# Mutating a minibinder against a YlbF family regulator

A phenylalanine on a helix of the target, a YlbF family regulator from Oceanidesulfovibrio, offers its ring to both helix 1 and helix 3 of a 65-residue minibinder. The site also takes in a glutamate-rich loop and a patch built around a leucine and a tyrosine.

Target sequence: MPRSNALKTLLEDAARSVRDHETAARVALERGEKSAYLSALVAKCELLEDLPDQIDALPEEDALPGLGRAREAALSMSRRASQALSLESPFFMANLLYPEHYEEGQQNELEVLIDELFS

Starting binder: MSKKLVKIIDEFFDKVAFSGGPLREKYVKKFEKLYKKYPENKFIRKGYKYFLKFVDYLEKLDDKK

Co-folded model of the target and the binder:
Amino acid sequence: MPRSNALKTLLEDAARSVRDHETAARVALERGEKSAYLSALVAKCELLEDLPDQIDALPEEDALPGLGRAREAALSMSRRASQALSLESPFFMANLLYPEHYEEGQQNELEVLIDELFS
Amino acid sequence: MSKKLVKIIDEFFDKVAFSGGPLREKYVKKFEKLYKKYPENKFIRKGYKYFLKFVDYLEKLDDKK
């Protein structure tokens, strides 16, 4: 039976939610629904803004190697999400986790982090 | 990084996405002019690169109809 890991579960749930919001944004874009498109991008950014606090709320018994790296990475993503929201920029919101060389089918920054911590 | 520049770039994305196909060519040319005017600006260079990928995606969507 695989061992439960609260940090891993938290990060995997966040990554899934990011992808769900991005799918909602893509569907809205395909339907020409501008308000829904923006709302999905804002939801993604607000999720990432909250991630460091969610990590800090984990029980102390779940303090594992890599917690510090996870928190540092989450703070970086949160700062970029806050910047995108402050600028009111769908461009920054959409591309937040994706470098210039990203190709469809590759992992985003949060998914890469999860693999680095738990592979 | 200027808030005005960010809003200009976001307008390019908005217009090609939500204003219909006839305006797409106009805004592709507008962004190309911006890129050529400021070739050393890394933000504009990155924005233009993402913009071209976005336009390509939109054209593929139109081809499915």

The shared ring is target Phe91, the loop runs from Tyr98 to Glu104, and the patch comprises Leu29, Gly32, Lys34 and Tyr37. Every structure and binding outcome here comes from computation, not measurement. Each mutant is made from the current lead, the best binder so far, and compared with it.

## The target loop and the Leu29 patch

Swap in Lys46His + Tyr50Phe + Phe54Ile and the binder is predicted to bind much like the starting design, which remains the lead. Without its hydroxyl, binder residue 50 loses its hydrogen bonds to the target loop but still lies against target Phe91 and Asn95. Binder His46 bonds to the backbone of target Tyr98, possibly compensating, and Ile54 keeps the contact with target Leu29.

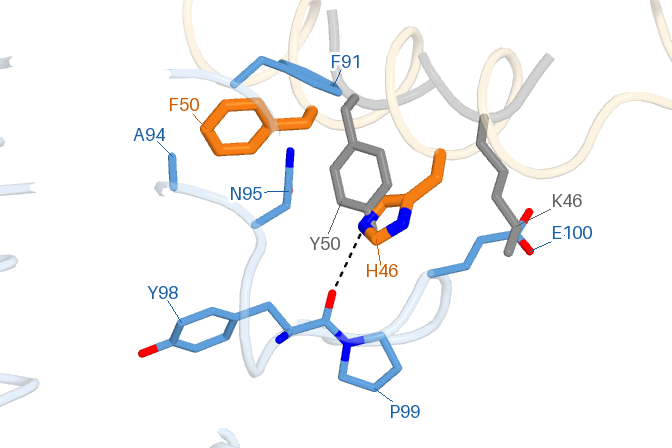
Tyr50Phe and Lys46His near target Phe91, Asn95 and Tyr98, with old side chains gray, new ones orange and target residues blue. Only one of the repeated predictions is pictured each time, with dashes for its possible hydrogen bonds; the text goes by what most predictions agree on, which may be fewer bonds.

Phe18Arg is expected to weaken the complex greatly. The phenylalanine, on binder helix 1, nestles against target Leu29, Gly32, Lys34 and Tyr37. Arginine gives up that packing and brings a positive charge close to target Lys34, so repulsion probably adds to the loss.

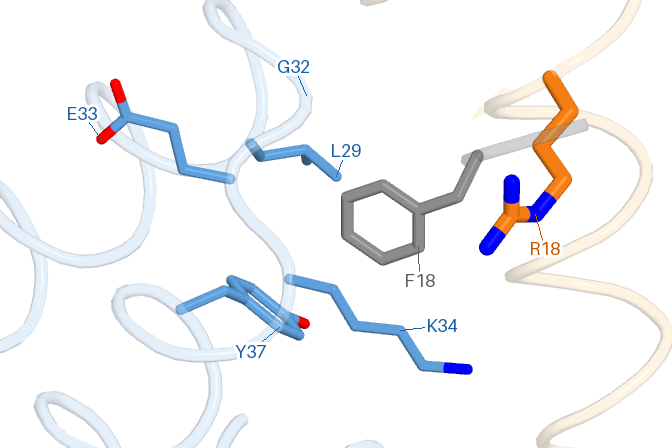
Phe18Arg beside target Leu29, Lys34 and Tyr37.

The Lys42Pro mutant is predicted to bind better and becomes the current lead. Neither residue at this helix 3 position holds a contact with the target. Elsewhere, binder Lys46 gains a hydrogen bond to the target Asn95 backbone, while binder Tyr50 and Leu58 meet target Tyr98 and Leu29, respectively. Proline restricts the backbone and may help position the helix.

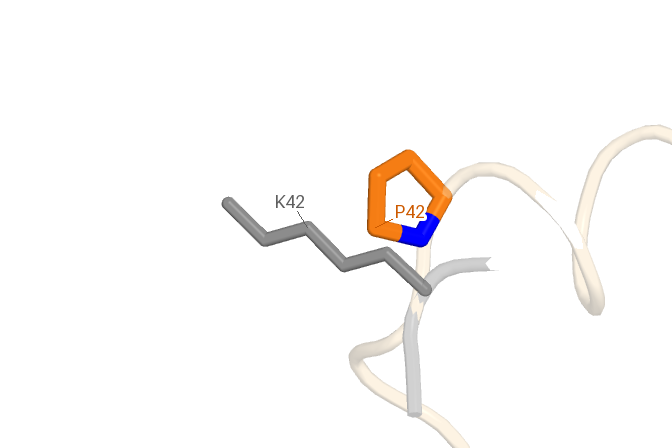
Lys42Pro, with no target residue near enough to draw.

## Lys34 and the binder's C-terminal end

The binding outlook for Asp14Leu is likely neutral, and the mutation is not kept. Helix 1 trades a salt bridge with target Lys34 for nonpolar contact with target Pro90, and the two may roughly balance. Binder Lys46 also loses its hydrogen bonds to the target backbone.

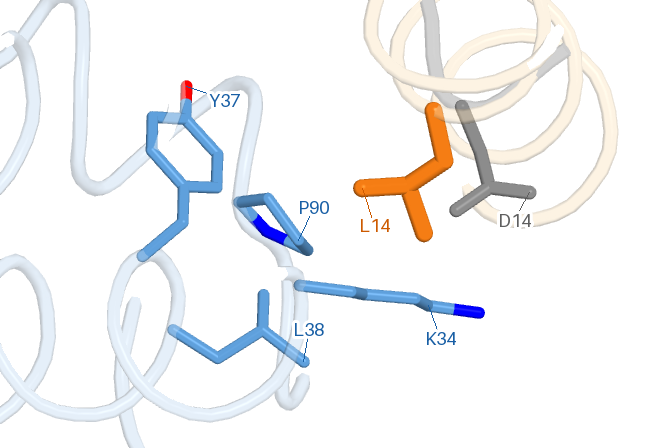
Asp14Leu near target Lys34 and Pro90.

Judged against the current lead, Leu58Ser confers no real change in predicted binding, so leucine stays. The small, polar serine on helix 3 loses touch with target Leu29, as does binder Tyr57, suggesting that these contacts are dispensable.

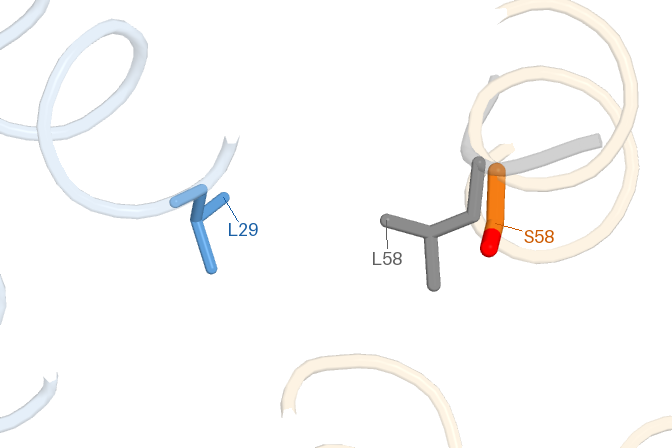
Leu58Ser near target Leu29.

Swap in Lys65Met and modelled binding ends up about the same, leaving the lead unchanged. Either side chain only grazes target Glu30 from the binder's terminal loop, where its chemistry probably matters little.

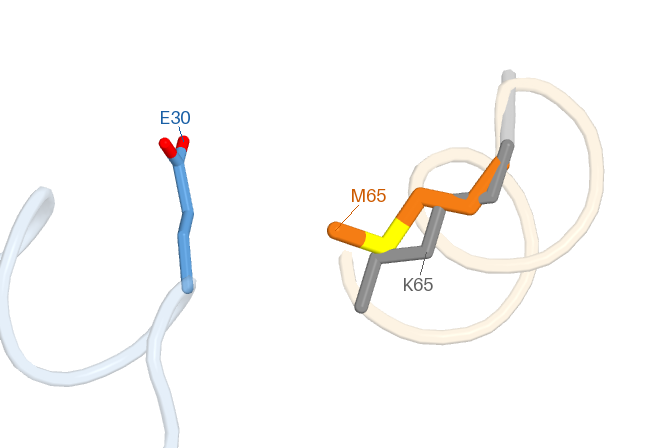
Lys65Met near target Glu30.

## The loop backbone and the nonpolar contacts

Tyr50Val is expected to leave the complex about as stable, and is not adopted. Valine on helix 3 still touches target Phe91 but gives up packing with target Asn95 and Tyr98 and hydrogen bonds to the Tyr98 and Pro99 backbone. The contacts do not explain why this costs so little.

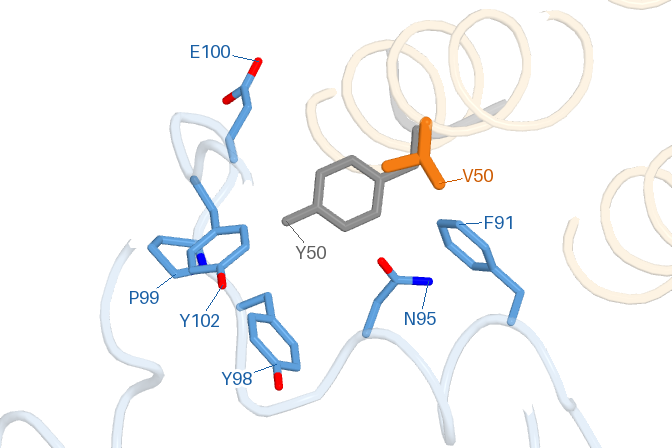
Tyr50Val among target Phe91, Asn95, Tyr98 and Pro99.

The Lys46Gln mutant is predicted to bind worse. Glutamine stays against target Glu100 but lacks lysine's hydrogen bonds to the backbone of target Asn95 and Tyr98, and binder Tyr50 loses loop contacts too. Asp14Leu shed the same lysine bonds without penalty, so removing a positive charge beside the acidic loop may contribute.

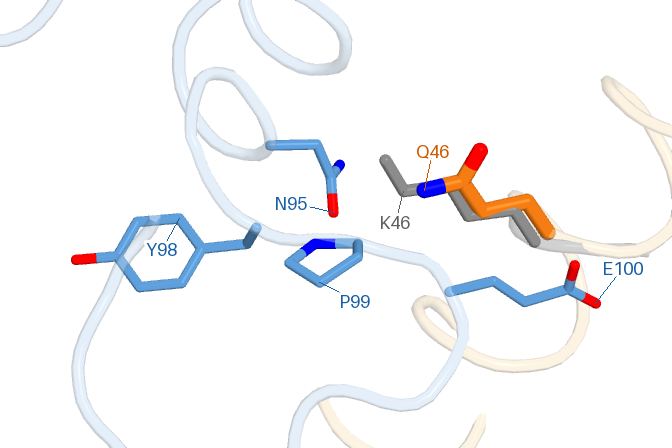
Lys46Gln beside target Asn95, Tyr98 and Glu100.

For Phe18His, the predicted binding outlook is strongly negative. Histidine retains only target Lys34 from the patch, and binder Tyr57 and Leu58 lose target Leu29. A smaller, more polar ring appears to be a poor substitute on this surface.

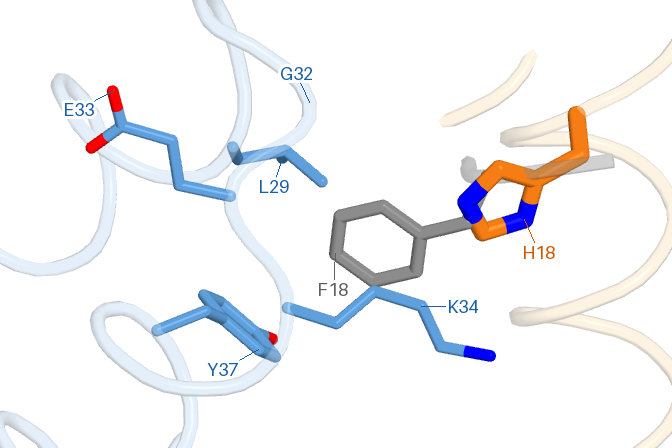
Phe18His beside target Leu29, Lys34 and Tyr37.

Judged against the current lead, Lys46His alone leaves computed binding about level, and lysine is retained. Histidine replaces the backbone bonds with a hydrogen bond to target Asn95 and rests against target Pro99 and Glu100. These contacts may offset the loss of lysine in a way that glutamine's do not.

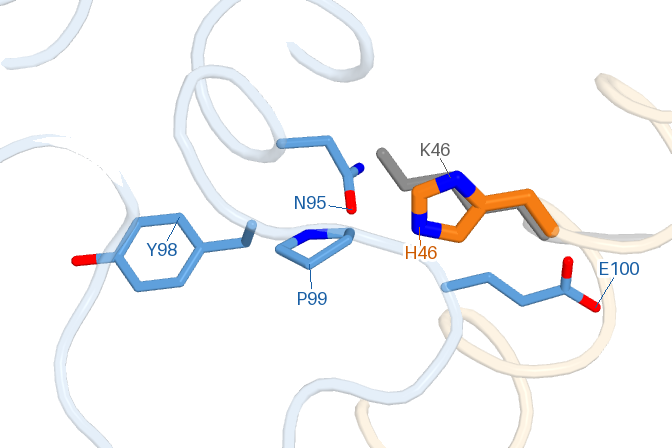
Lys46His beside target Asn95, Pro99 and Glu100.

Swap in Phe54Val and the result is a weaker predicted binder. Phenylalanine on helix 3 presses against target Leu29, which valine scarcely reaches. Isoleucine kept that contact in the earlier triple mutant, so reach may matter more here than aromaticity.

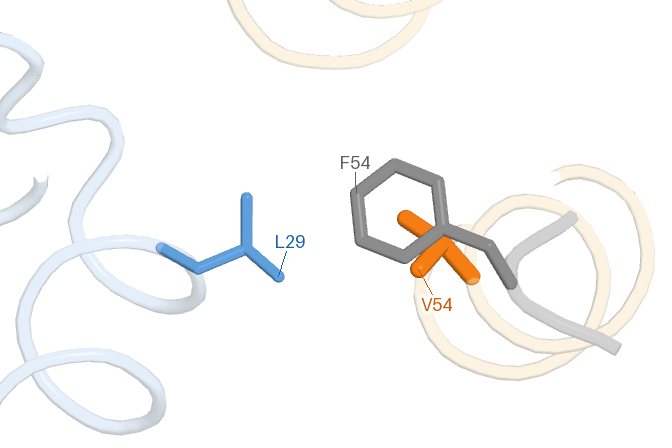
Phe54Val near target Leu29.

Phe18Val is expected to weaken the complex severely. The mutant cannot be placed reliably on the target, so its contacts are unknown. A short, branched side chain presumably cannot span the patch from target Leu29 to Tyr37, even though it is nonpolar.

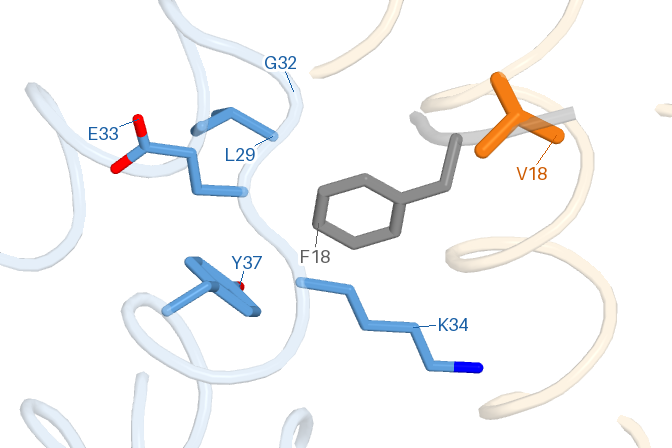
Phe18Val laid onto the earlier design's pose, beside target Leu29, Lys34 and Tyr37.

The Phe18Leu + Lys53Gln + Phe54Tyr mutant is predicted to bind far worse, again with no dependable bound structure. In the lead, both phenylalanines touch target Leu29, while binder Lys53 bonds to the target Tyr102 backbone and pairs with Glu103. Earlier results make the loss of Phe18 a plausible cause, but the mutations are not separated.

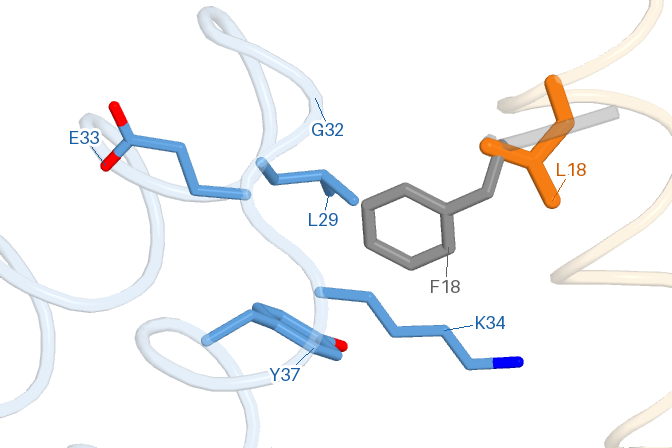
Phe18Leu beside target Leu29, Lys34 and Tyr37.

The modelled outlook for Phe18Leu + Phe43Leu + Tyr57Arg is strongly negative. Binder Leu18 has no lasting hold on the patch, and Leu43 keeps target Phe91 but loses Phe92. Binder Arg57 forms a salt bridge with target Glu30 but sits near the like charge of target Arg26. The vacated patch is again a suspect, although any of these mutations may contribute.

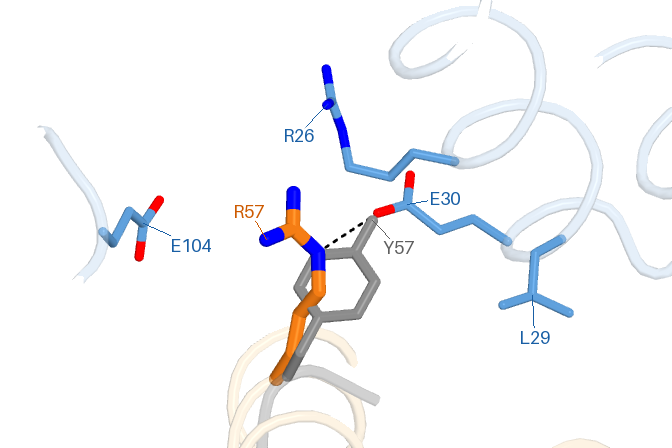
Tyr57Arg near target Arg26, Leu29 and Glu30.

## Phe91 and the acidic loop

Judged against the current lead, Phe13Leu makes little difference to predicted binding and is not carried forward. Leucine on helix 1 meets target Phe91 as the ring did, so an aliphatic group seems sufficient. Binder Lys46 again loses its backbone hydrogen bonds without evident cost.

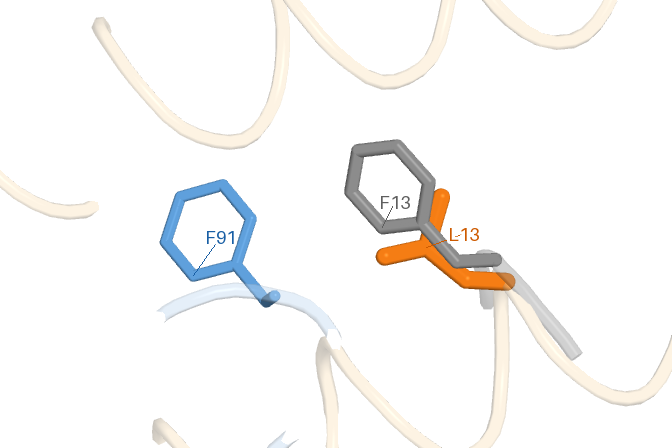
Phe13Leu beside target Phe91.

Swap in Lys49Arg and the design ends up a stronger predicted binder, becoming the current lead. Lysine at this helix 3 position only leans on target Glu100. Arginine also bonds to the backbone of target Glu100 and Tyr102, lies against His101 and forms a salt bridge with Glu103. The charge is unchanged, so the gain probably comes from the broad guanidinium group, which can donate several hydrogen bonds at once.

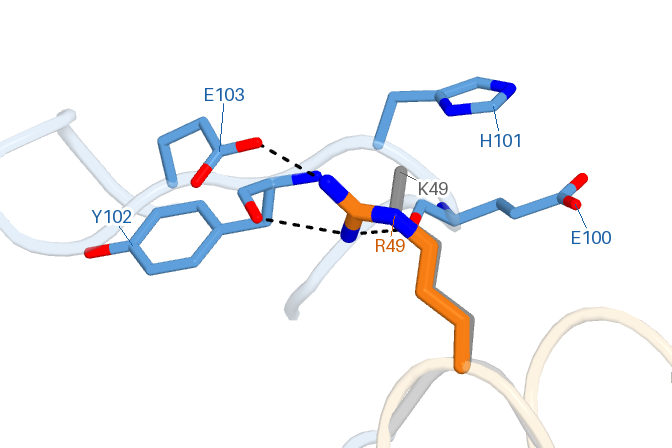
Lys49Arg beside target Glu100, His101, Tyr102 and Glu103.

## Along the face of helix 3

Phe43Met + Tyr50Phe + Tyr57Leu is expected to strengthen the complex, and all three mutations enter the lead. Binder Met43 keeps target Phe92 but leaves Phe91, and binder Val6 now reaches target Phe92 too. Binder Phe50 stays against target Asn95, Tyr98 and Glu100, losing the Phe91 contact and the Pro99 backbone bond. Binder Leu57 exchanges a hydrogen bond to target Glu30 for packing against Arg26. Having fewer hydroxyls to strip of water may help, but no single mutation can be credited.

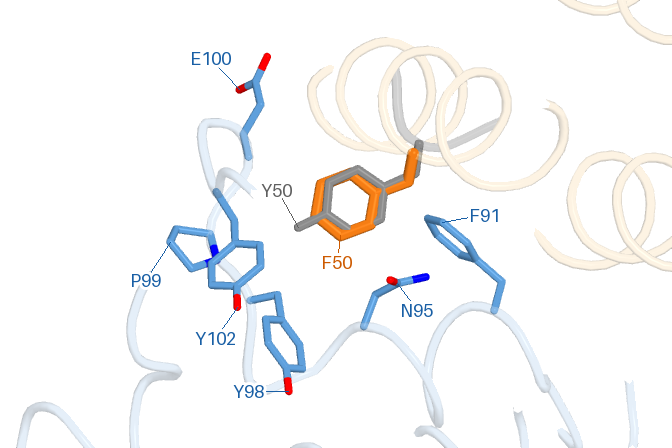
Tyr50Phe among target Phe91, Asn95, Tyr98 and Glu100.

The binding outlook for Leu61Val is likely neutral, so leucine stays. The shorter side chain keeps target Glu30 but loses Leu29, which binder Leu58 now touches, perhaps in compensation.

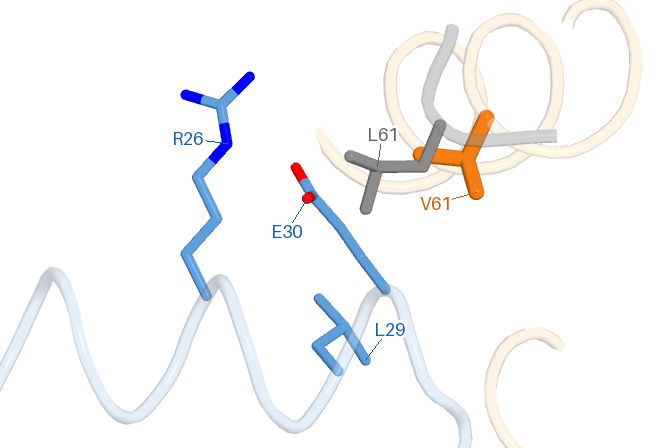
Leu61Val near target Arg26, Leu29 and Glu30.

## The whole interface

The best design carries Lys42Pro + Phe43Met + Lys49Arg + Tyr50Phe + Tyr57Leu. It is predicted to bind far better than the starting binder, and its interface is modelled with confidence.

Final binder: MSKKLVKIIDEFFDKVAFSGGPLREKYVKKFEKLYKKYPENPMIRKGYRFFLKFVDLLEKLDDKK

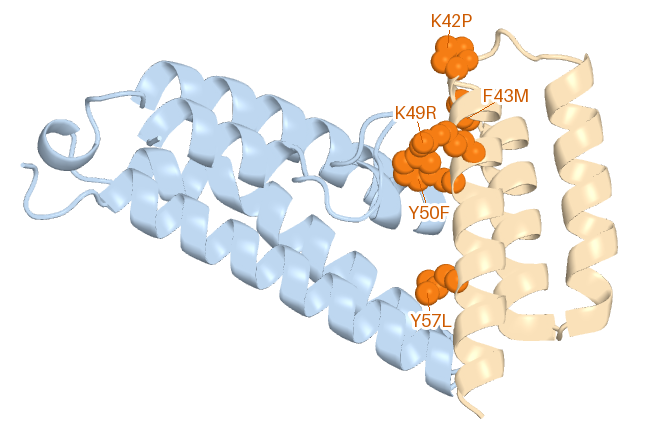
The final complex, with the target pale blue, the binder pale orange and side chains that differ from the start as orange spheres.

Above all, the predictions favor phenylalanine at binder position 18, covering target Leu29, Gly32, Lys34 and Tyr37, supported by a nonpolar residue at 54 large enough to reach Leu29. Along the target's acidic loop they favor arginine at binder position 49 and lysine or histidine at 46, with proline at 42 apparently helping indirectly. Methionine at 43, phenylalanine at 50 and leucine at 57 are favored as a set.

Binder positions 13, 14, 50, 58, 61 and 65 tolerate the substitutions tried. Binder Asp10 and Lys53 make polar contacts whose individual value is untested. The changes the predictions disfavor are glutamine at 46, valine at 54 and, most strongly, replacement of Phe18, which features in every severe loss.